# A minibinder against a SpaA-like prealbumin fold domain

The target was a SpaA-like prealbumin fold domain-containing protein from Flavonifractor sp. An306.

Target sequence: MTIENLLPGVYTVTEQSVPENYILDTTPQQVTLEPNRDATVQFQNYKRPTLTIHKVDINGNALTGAIFEVKTKAGVKIGAFPVGQDGSITIENIHLDEGYYIVTEIQAPEGYILDSTPHEVYLRPGKTTEITIENEKKPGLTIRKIDSVTGNALQGAKFELWVLPQDARQIKRGDHYGRARPCY

Starting minibinder sequence: MKKKLVFHKQKVKGLTEKQKEIVLKVFLENAMEYEMSEEEKKELKKILKEMKEKPNDFVPYFTLVDE

Predicted complex (target, then binder):
Amino acid sequence: MTIENLLPGVYTVTEQSVPENYILDTTPQQVTLEPNRDATVQFQNYKRPTLTIHKVDINGNALTGAIFEVKTKAGVKIGAFPVGQDGSITIENIHLDEGYYIVTEIQAPEGYILDSTPHEVYLRPGKTTEITIENEKKPGLTIRKIDSVTGNALQGAKFELWVLPQDARQIKRGDHYGRARPCY
Amino acid sequence: MKKKLVFHKQKVKGLTEKQKEIVLKVFLENAMEYEMSEEEKKELKKILKEMKEKPNDFVPYFTLVDE
Repeated sequence: MTIENLLPGVYTVTEQSVPENYILDTTPQQVTLEPNRDATVQFQNYKRPTLTIHKVDINGNALTGAIFEVKTKAGVKIGAFPVGQDGSITIENIHLDEGYYIVTEIQAPEGYILDSTPHEVYLRPGKTTEITIENEKKPGLTIRKIDSVTGNALQGAKFELWVLPQDARQIKRGDHYGRARPCY
Repeated sequence: MKKKLVFHKQKVKGLTEKQKEIVLKVFLENAMEYEMSEEEKKELKKILKEMKEKPNDFVPYFTLVDE
């Protein structure tokens, strides 16, 4: 933008608007206009923060199906964000200012243990912040009944499966342990 | 201390119906913590309609702006 035919003097220039996803700079710039000399002022703008969340297993392989809730540290809820088919989601144009945000898993990938441990991230204008969140796989149990002499599989048995309360082991989860119940 | 809800869309491809249901539930529960103007309610209804239409792959969210 060029303004012609101004008189010499001291001027103040204030930015009034920015393109979508940019942060307005409200700091006025002062410029002195002299005869026979054009002047230039420059405004620089930062984009609003961007956050990328990667969902992986313990080996770093991408997992689909997770959903994350994002909120500010103050507790303002922003939304729920599913990862895409690559196991990741990029949240562009977060309208909130620079600051701390909390990322919490609210839906685990199928076959994986939900881990709702809050993850704090700091979002900065003009930057993409990346966070990687792991889930552990739900275990399976195979019960085999065999002849003690031949090793041949036997059929028609019934089993009971009981769960004990967790004790000294470390547990990272939002899941509740179920009560024991019989199988067949 | 009046807050205005500003609604946004985040592009996400390949949403399942279960994912859409969870996202919508969270979005509505969060938005209903605030008193909304008639204009805000109209925009909310528009977003809900768009999300029900299968060719749209997005998740809604909102931010708060001081008035």

All structures and binding effects described here were computed, not measured.

## The binder's strands and first helix

In the first round, with Gln10→Glu, Gln19→Arg and Leu64→Glu in place, predicted binding was far weaker than for the starting design. Binder Gln10 had packed on target Phe81 and hydrogen-bonded to the backbone of target Thr90 and Glu92, while binder Gln19 and Leu64 had rested on target Ile67 and Val76. The variant could not be placed reliably, perhaps because it brought charges against largely nonpolar surfaces.

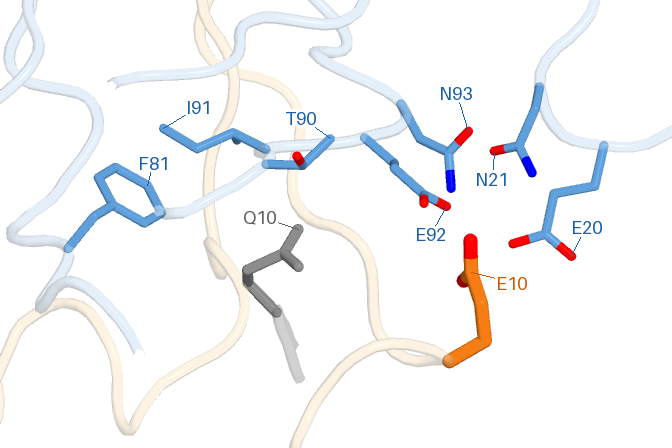
Gln10→Glu overlaid on the earlier pose near target Phe81, Thr90 and Glu92, with the old side chain gray, the new one orange and target residues blue. Only one of the repeated predictions is pictured each time, with dashes for its possible hydrogen bonds; a bond that most other predictions lack is treated as absent in the text.

The Leu15→Trp, Lys18→His and Val23→Ala variant declined in computed affinity, and its pose was uncertain. Binder Leu15 and Val23 had both covered target Pro82, with Val23 also reaching target Ala80; binder Lys18 had only grazed target Gln107. Enlarging one nonpolar side chain while shrinking another may have spoiled the fit.

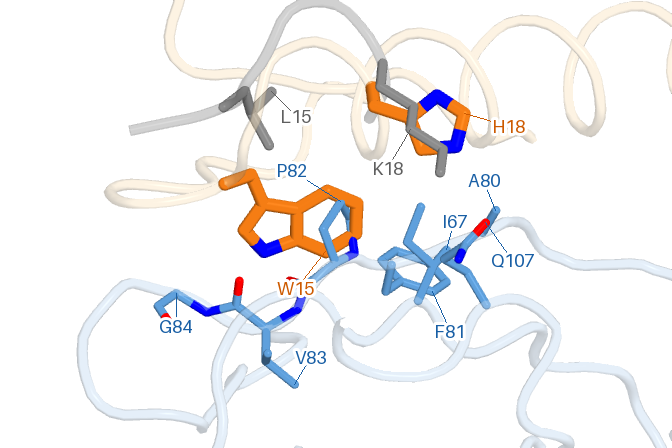
Leu15→Trp and Lys18→His overlaid on the earlier pose near target Pro82 and Gln107.

With Leu28→Glu, Glu33→Lys and Met51→Phe, the target was predicted to be engaged better, and this variant became the working design. Binder positions 28 and 51 made no lasting target contact before or after. Position 33 traded a salt bridge with target Lys77 for a nearby like charge, normally a penalty, but binder Phe62 gained a backbone-to-backbone hydrogen bond with target Ile78. That strand-like pairing may have outweighed the loss, though no single substitution could be credited.

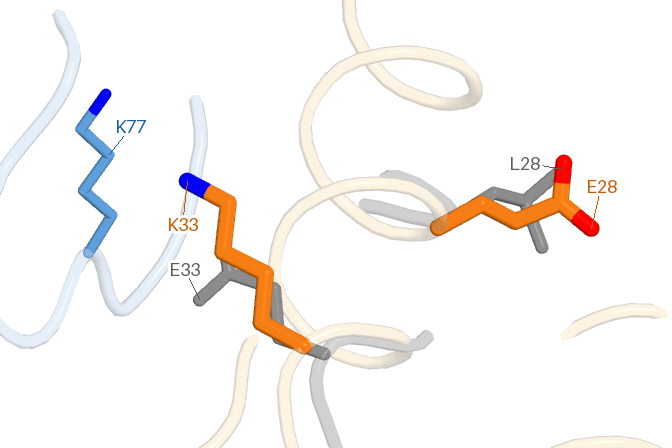
Glu33→Lys and Leu28→Glu, shown with target Lys77.

Binding of the His8→Phe, Asn30→Ser, Tyr34→Ile and Phe62→Ala variant was predicted to be severely impaired, and no dependable pose emerged. Binder His8 had lain against target His95, binder Asn30 against target Lys77, and binder Phe62 against target Val76, which binder Tyr34 also brushed. Alanine can still form backbone hydrogen bonds, so lost side-chain packing was one plausible cause.

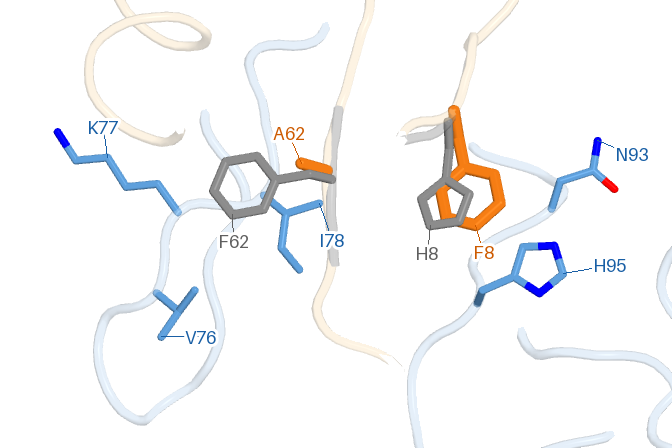
Phe62→Ala and His8→Phe near target Val76, Ile78 and His95.

## The binder's loops and the surface around target Phe81

With Glu35→Ile alone, modelled binding was weaker than for the working design. This binder loop position had no persistent target contact in either form, so the contacts did not explain the result.

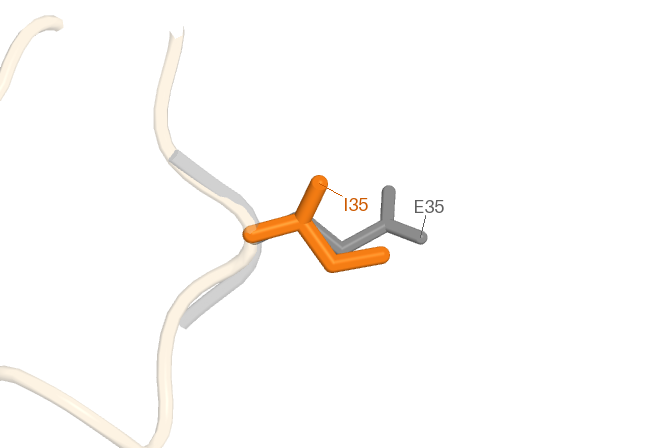
Glu35→Ile, with no target residue close enough to be drawn.

In silico, the affinity of the Lys11→Glu, Ile22→Met, Val59→Ala and Tyr61→Trp variant fell steeply, with no trustworthy pose. Binder Val59 and Tyr61 had shared target Phe81, binder Ile22 had packed on target Ile67 and Gln107, and binder Lys11 had just skimmed target Ile89. A smaller side chain and a bulkier one on the same aromatic ring may have disrupted its packing.

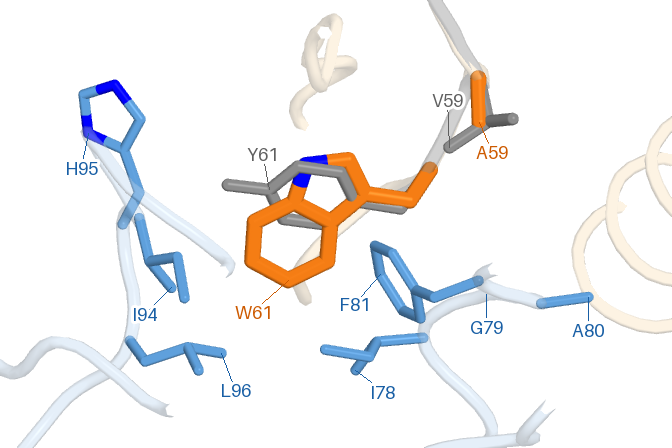
Tyr61→Trp and Val59→Ala overlaid on the earlier pose near target Ile78 and Phe81.

With Ile22→Phe, Val23→Leu and Tyr61→Val, predicted engagement was much worse, and the binding mode again uncertain. The first two enlarged binder helix residues that had met target Ile67 and Pro82, while the third removed the ring that had spanned target Ile78 and Phe81. All three were hydrophobic, suggesting that shape mattered as well as nonpolar character.

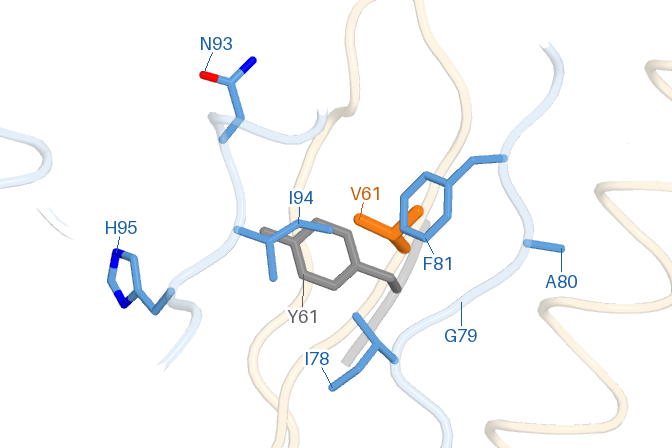
Tyr61→Val near target Ile78 and Phe81.

## The loop beside target Pro82 and its flanking strand and helix

Predicted binding of the Leu15→Ile variant was improved, and it became the working design. Isoleucine packed on target Pro82 as leucine had, but contacts elsewhere shifted. Binder Lys13 paired its backbone with that of target Gln85, and binder Gln19 gained packing and a hydrogen bond at the backbone of target Gly65. Binder Val59 lost target Phe81, and binder Tyr61 lost target Ile78. Branching nearer the backbone may have settled the loop in a more favorable position.

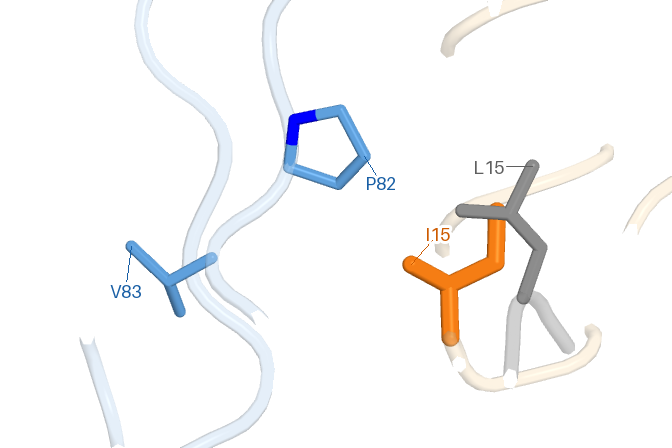
Leu15→Ile beside target Pro82 and Val83.

With Lys13→Leu, Gln19→Arg, Ile22→Val and Thr63→Ile, computed binding was far weaker, and the complex was poorly defined. Binder Lys13 had formed a salt bridge with target Asp86, which leucine cannot make. Binder Gln19 had hydrogen-bonded to the backbone of target Gly65, Ala66 and Val83, an arrangement the longer arginine probably could not reproduce. Valine also offered target Ile67 less surface, while binder Thr63 had hardly met target His95.

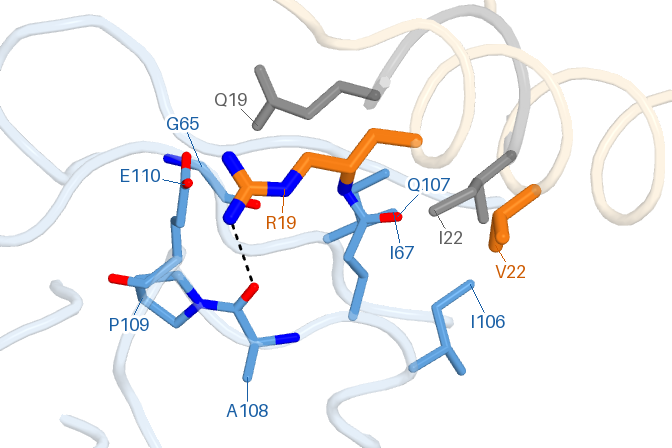
Gln19→Arg and Ile22→Val near target Gly65, Ile67 and Gln107.

The His8→Asn, Gln10→Trp, Tyr61→Trp and Phe62→Asp variant dropped sharply in modelled affinity and had no reliable pose. Binder His8 and Gln10 had hydrogen-bonded to target His95 and the Thr90 backbone, respectively, and binder Phe62 had paired with target Ile78. Since binder Gln10 and Tyr61 both touched target Phe81, tryptophans at both positions may have crowded it.

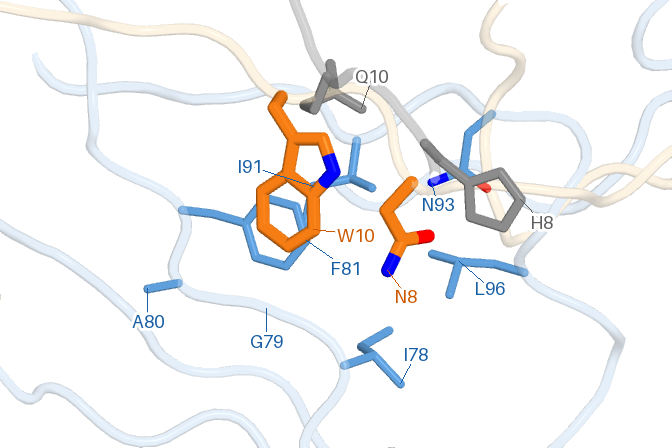
Gln10→Trp and His8→Asn overlaid on the earlier pose near target Phe81, Ile91 and Asn93.

With Lys11→Pro, the target was predicted to be engaged about as well as by the working design, which was retained. Neither residue held a target contact, and the loss of binder Gln19's hydrogen bond to target Gly65 had little apparent cost.

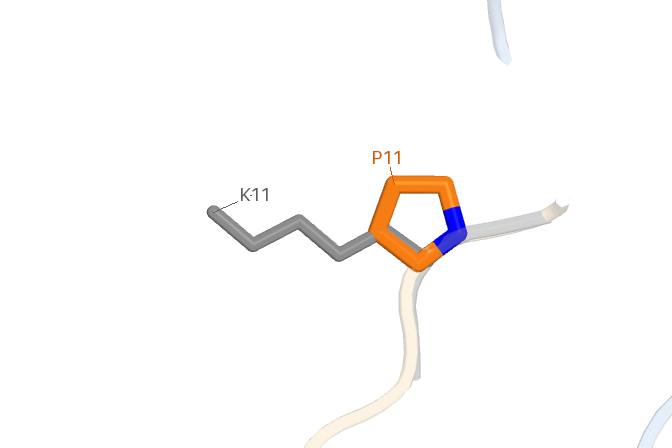
Lys11→Pro, with no target residue near enough to appear.

The Gln10→Glu, Lys13→Arg and Tyr61→Trp variant was impaired in predicted binding. Binder position 10 left target Phe81 and moved its hydrogen bond from the Thr90 backbone to that of Glu92. Binder Arg13 lacked the salt bridge to target Asp86. Although binder Trp61 added packing on target Ile78, neighboring Phe62 lost its backbone pairing there and Leu64 left target Val76, suggesting a displaced strand.

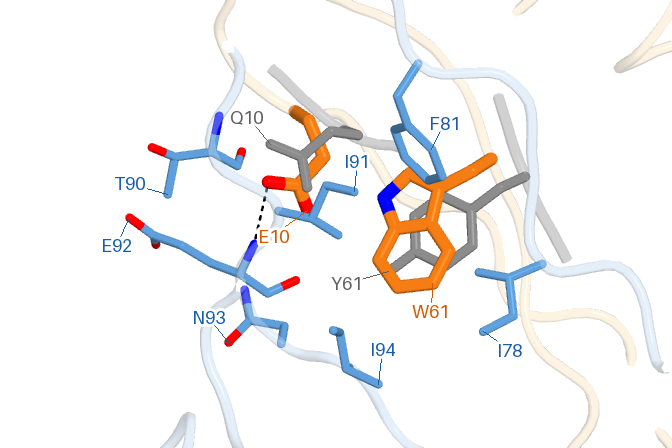
Tyr61→Trp and Gln10→Glu near target Ile78, Phe81 and Glu92.

With Ile15→Arg alone, predicted binding was much weaker. Arginine gave up the packing on target Pro82 and only brushed target Gln85. Binder Gln19 also lost Pro82 and its hydrogen bonds to the backbone of target Ala66 and Val83. Restored packing by binder Val59 and Tyr61 did not compensate, implying that a compact nonpolar residue at position 15 helped seat the nearby helix.

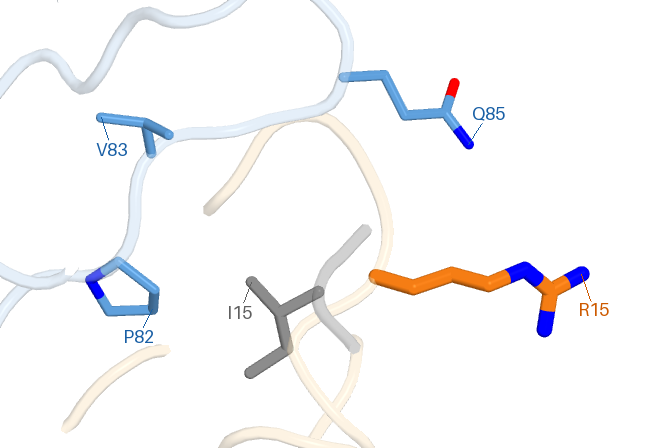
Ile15→Arg near target Pro82, Val83 and Gln85.

## The target's edge from Val76 to Ile78

In silico, the Phe62→Tyr variant's affinity was on par with the working design, and the substitution was not kept. Tyrosine preserved the backbone pairing with target Ile78 and added packing on target Lys77 and a hydrogen bond to its backbone; binder Val26 also reached target Ile106. The new hydrogen bond may merely have replaced one to water.

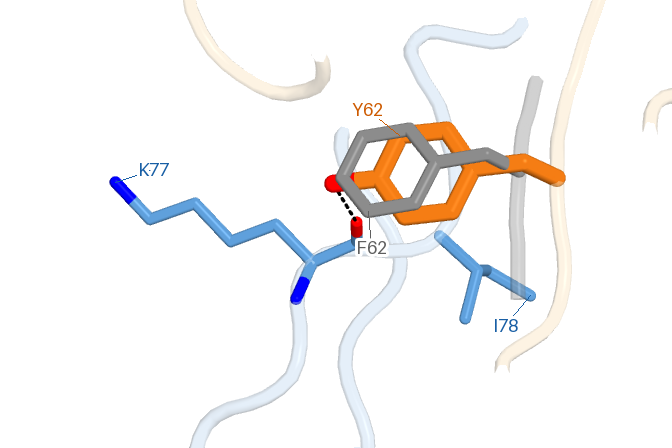
Phe62→Tyr beside target Lys77 and Ile78.

With Lys11→Pro, Glu35→Ile, Lys42→Glu and Asn56→Gly, modelled engagement was better, giving a new working design. None of these positions steadily touched the target before or after. Yet binder Val26, Tyr34 and Val59 gained packing on target Gly79, Val76 and Phe81, respectively, while binder Lys13 lost its backbone pairing and Gln19 some of its contacts. Individually, Pro11 had been neutral and Ile35 unfavorable in earlier designs, so the gain probably arose indirectly, from the other substitutions or the combination.

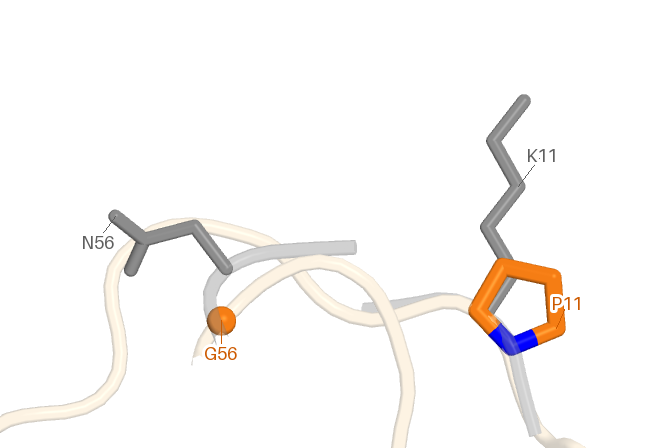
Lys11→Pro and Asn56→Gly, with no target residue within drawing range.

Computed binding of the Tyr34→Trp variant was impaired. Both rings packed on target Val76, and the variant even added contacts from binder Val26 to target Glu69 and from binder Tyr61 to the backbone of target Asn93. The contacts left the decline unexplained.

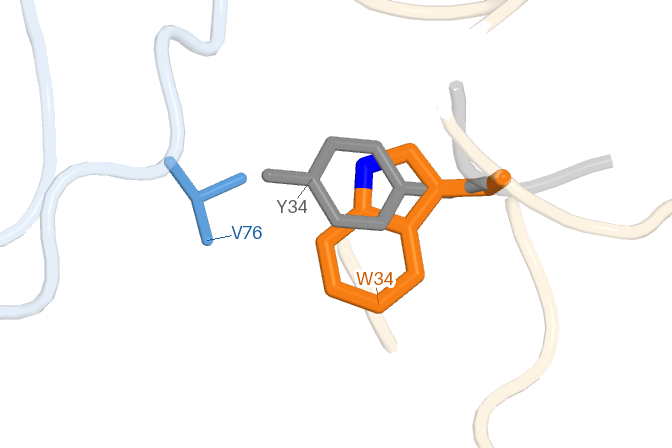
Tyr34→Trp beside target Val76.

## The nonpolar patch of target Phe81, Ile89 and Ile91

With Val12→Trp, Val23→Met and Tyr61→His, predicted binding was far weaker. Binder Trp12 spread over target Val83, Gly84 and Ile89, where valine had only grazed Pro82, and binder Met23 kept its predecessor's partners. However, binder His61 no longer reached target Ile78, binder Gln10 left target Phe81, and binder His8 lost its hydrogen bond to target His95. New packing by the loop apparently could not offset losses along the strands.

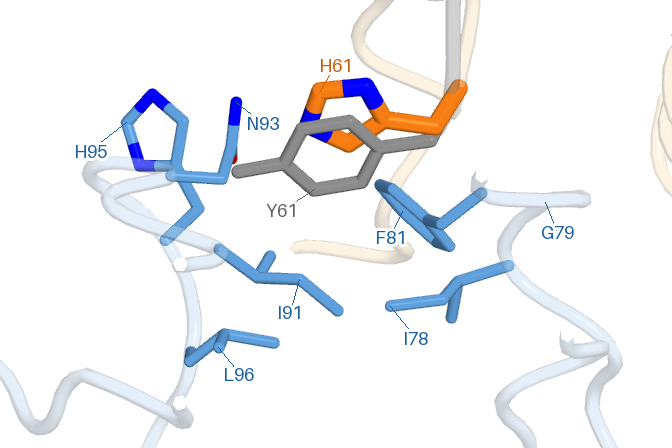
Tyr61→His near target Ile78, Phe81 and His95.

The Gln10→Leu, Tyr34→Ile and Tyr61→Phe variant declined greatly in computed affinity. Binder Leu10 and Phe61 extended their packing to target Ile89 and Ile94, among others, but leucine could not hydrogen-bond to the target Thr90 backbone. Binder Ile34 lost target Val76, binder Val26 lost target Gly79, and binder His8's hydrogen bond disappeared. Broader hydrophobic contact seemed a poor exchange for these interactions.

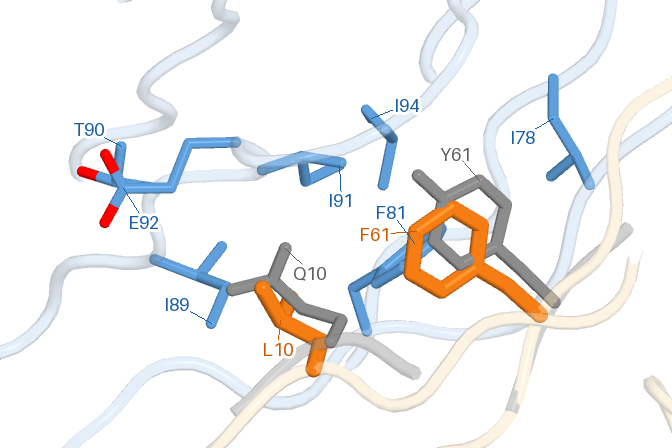
Tyr61→Phe and Gln10→Leu near target Phe81, Thr90 and Ile91.

## The interface as a whole

The best design carried Lys11→Pro, Leu15→Ile, Leu28→Glu, Glu33→Lys, Glu35→Ile, Lys42→Glu, Met51→Phe and Asn56→Gly. It was predicted to bind far better than the starting design, with a confidently modelled interface.

Final sequence: MKKKLVFHKQPVKGITEKQKEIVLKVFEENAMKYIMSEEEKEELKKILKEFKEKPGDFVPYFTLVDE

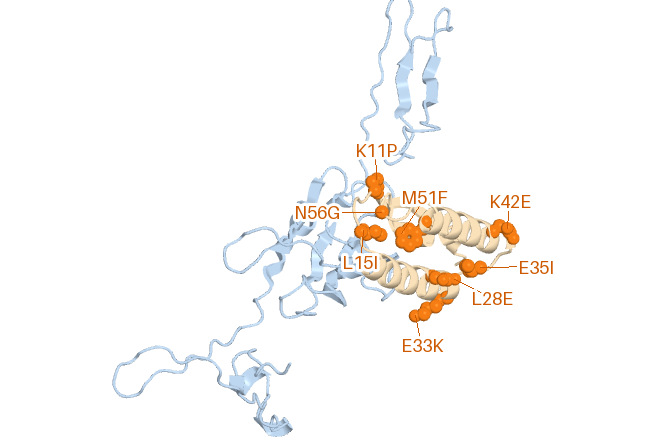
The final complex, with the target pale blue, the binder pale orange and side chains differing from the start as orange spheres.

The predictions favored compact nonpolar binder residues, Ile15, Val23 and Val59, around target Pro82, with Ile22 on target Ile67 and Val26 on target Gly79 and Ala80. They favored aromatic rings at binder Tyr61, across target Ile78 and Phe81, and at Tyr34, on target Val76. Position 62 accepted phenylalanine or tyrosine, its backbone paired with target Ile78. Neutral polar side chains suited binder His8, Gln10 and Gln19, which hydrogen-bonded to target His95 and the backbone of Thr90 and Gly65. Most of these preferences rested on combined substitutions and remained tentative.

The clearest things to avoid at the interface were arginine at binder position 15 and tryptophan at 34, each unfavorable alone. Every variant replacing Gln10, Gln19, Ile22, Val23 or Tyr61 also fared worse, whereas the salt bridge to target Lys77 appeared dispensable. Overall, the predictions favored close-fitting side chains and preserved hydrogen bonds over added bulk.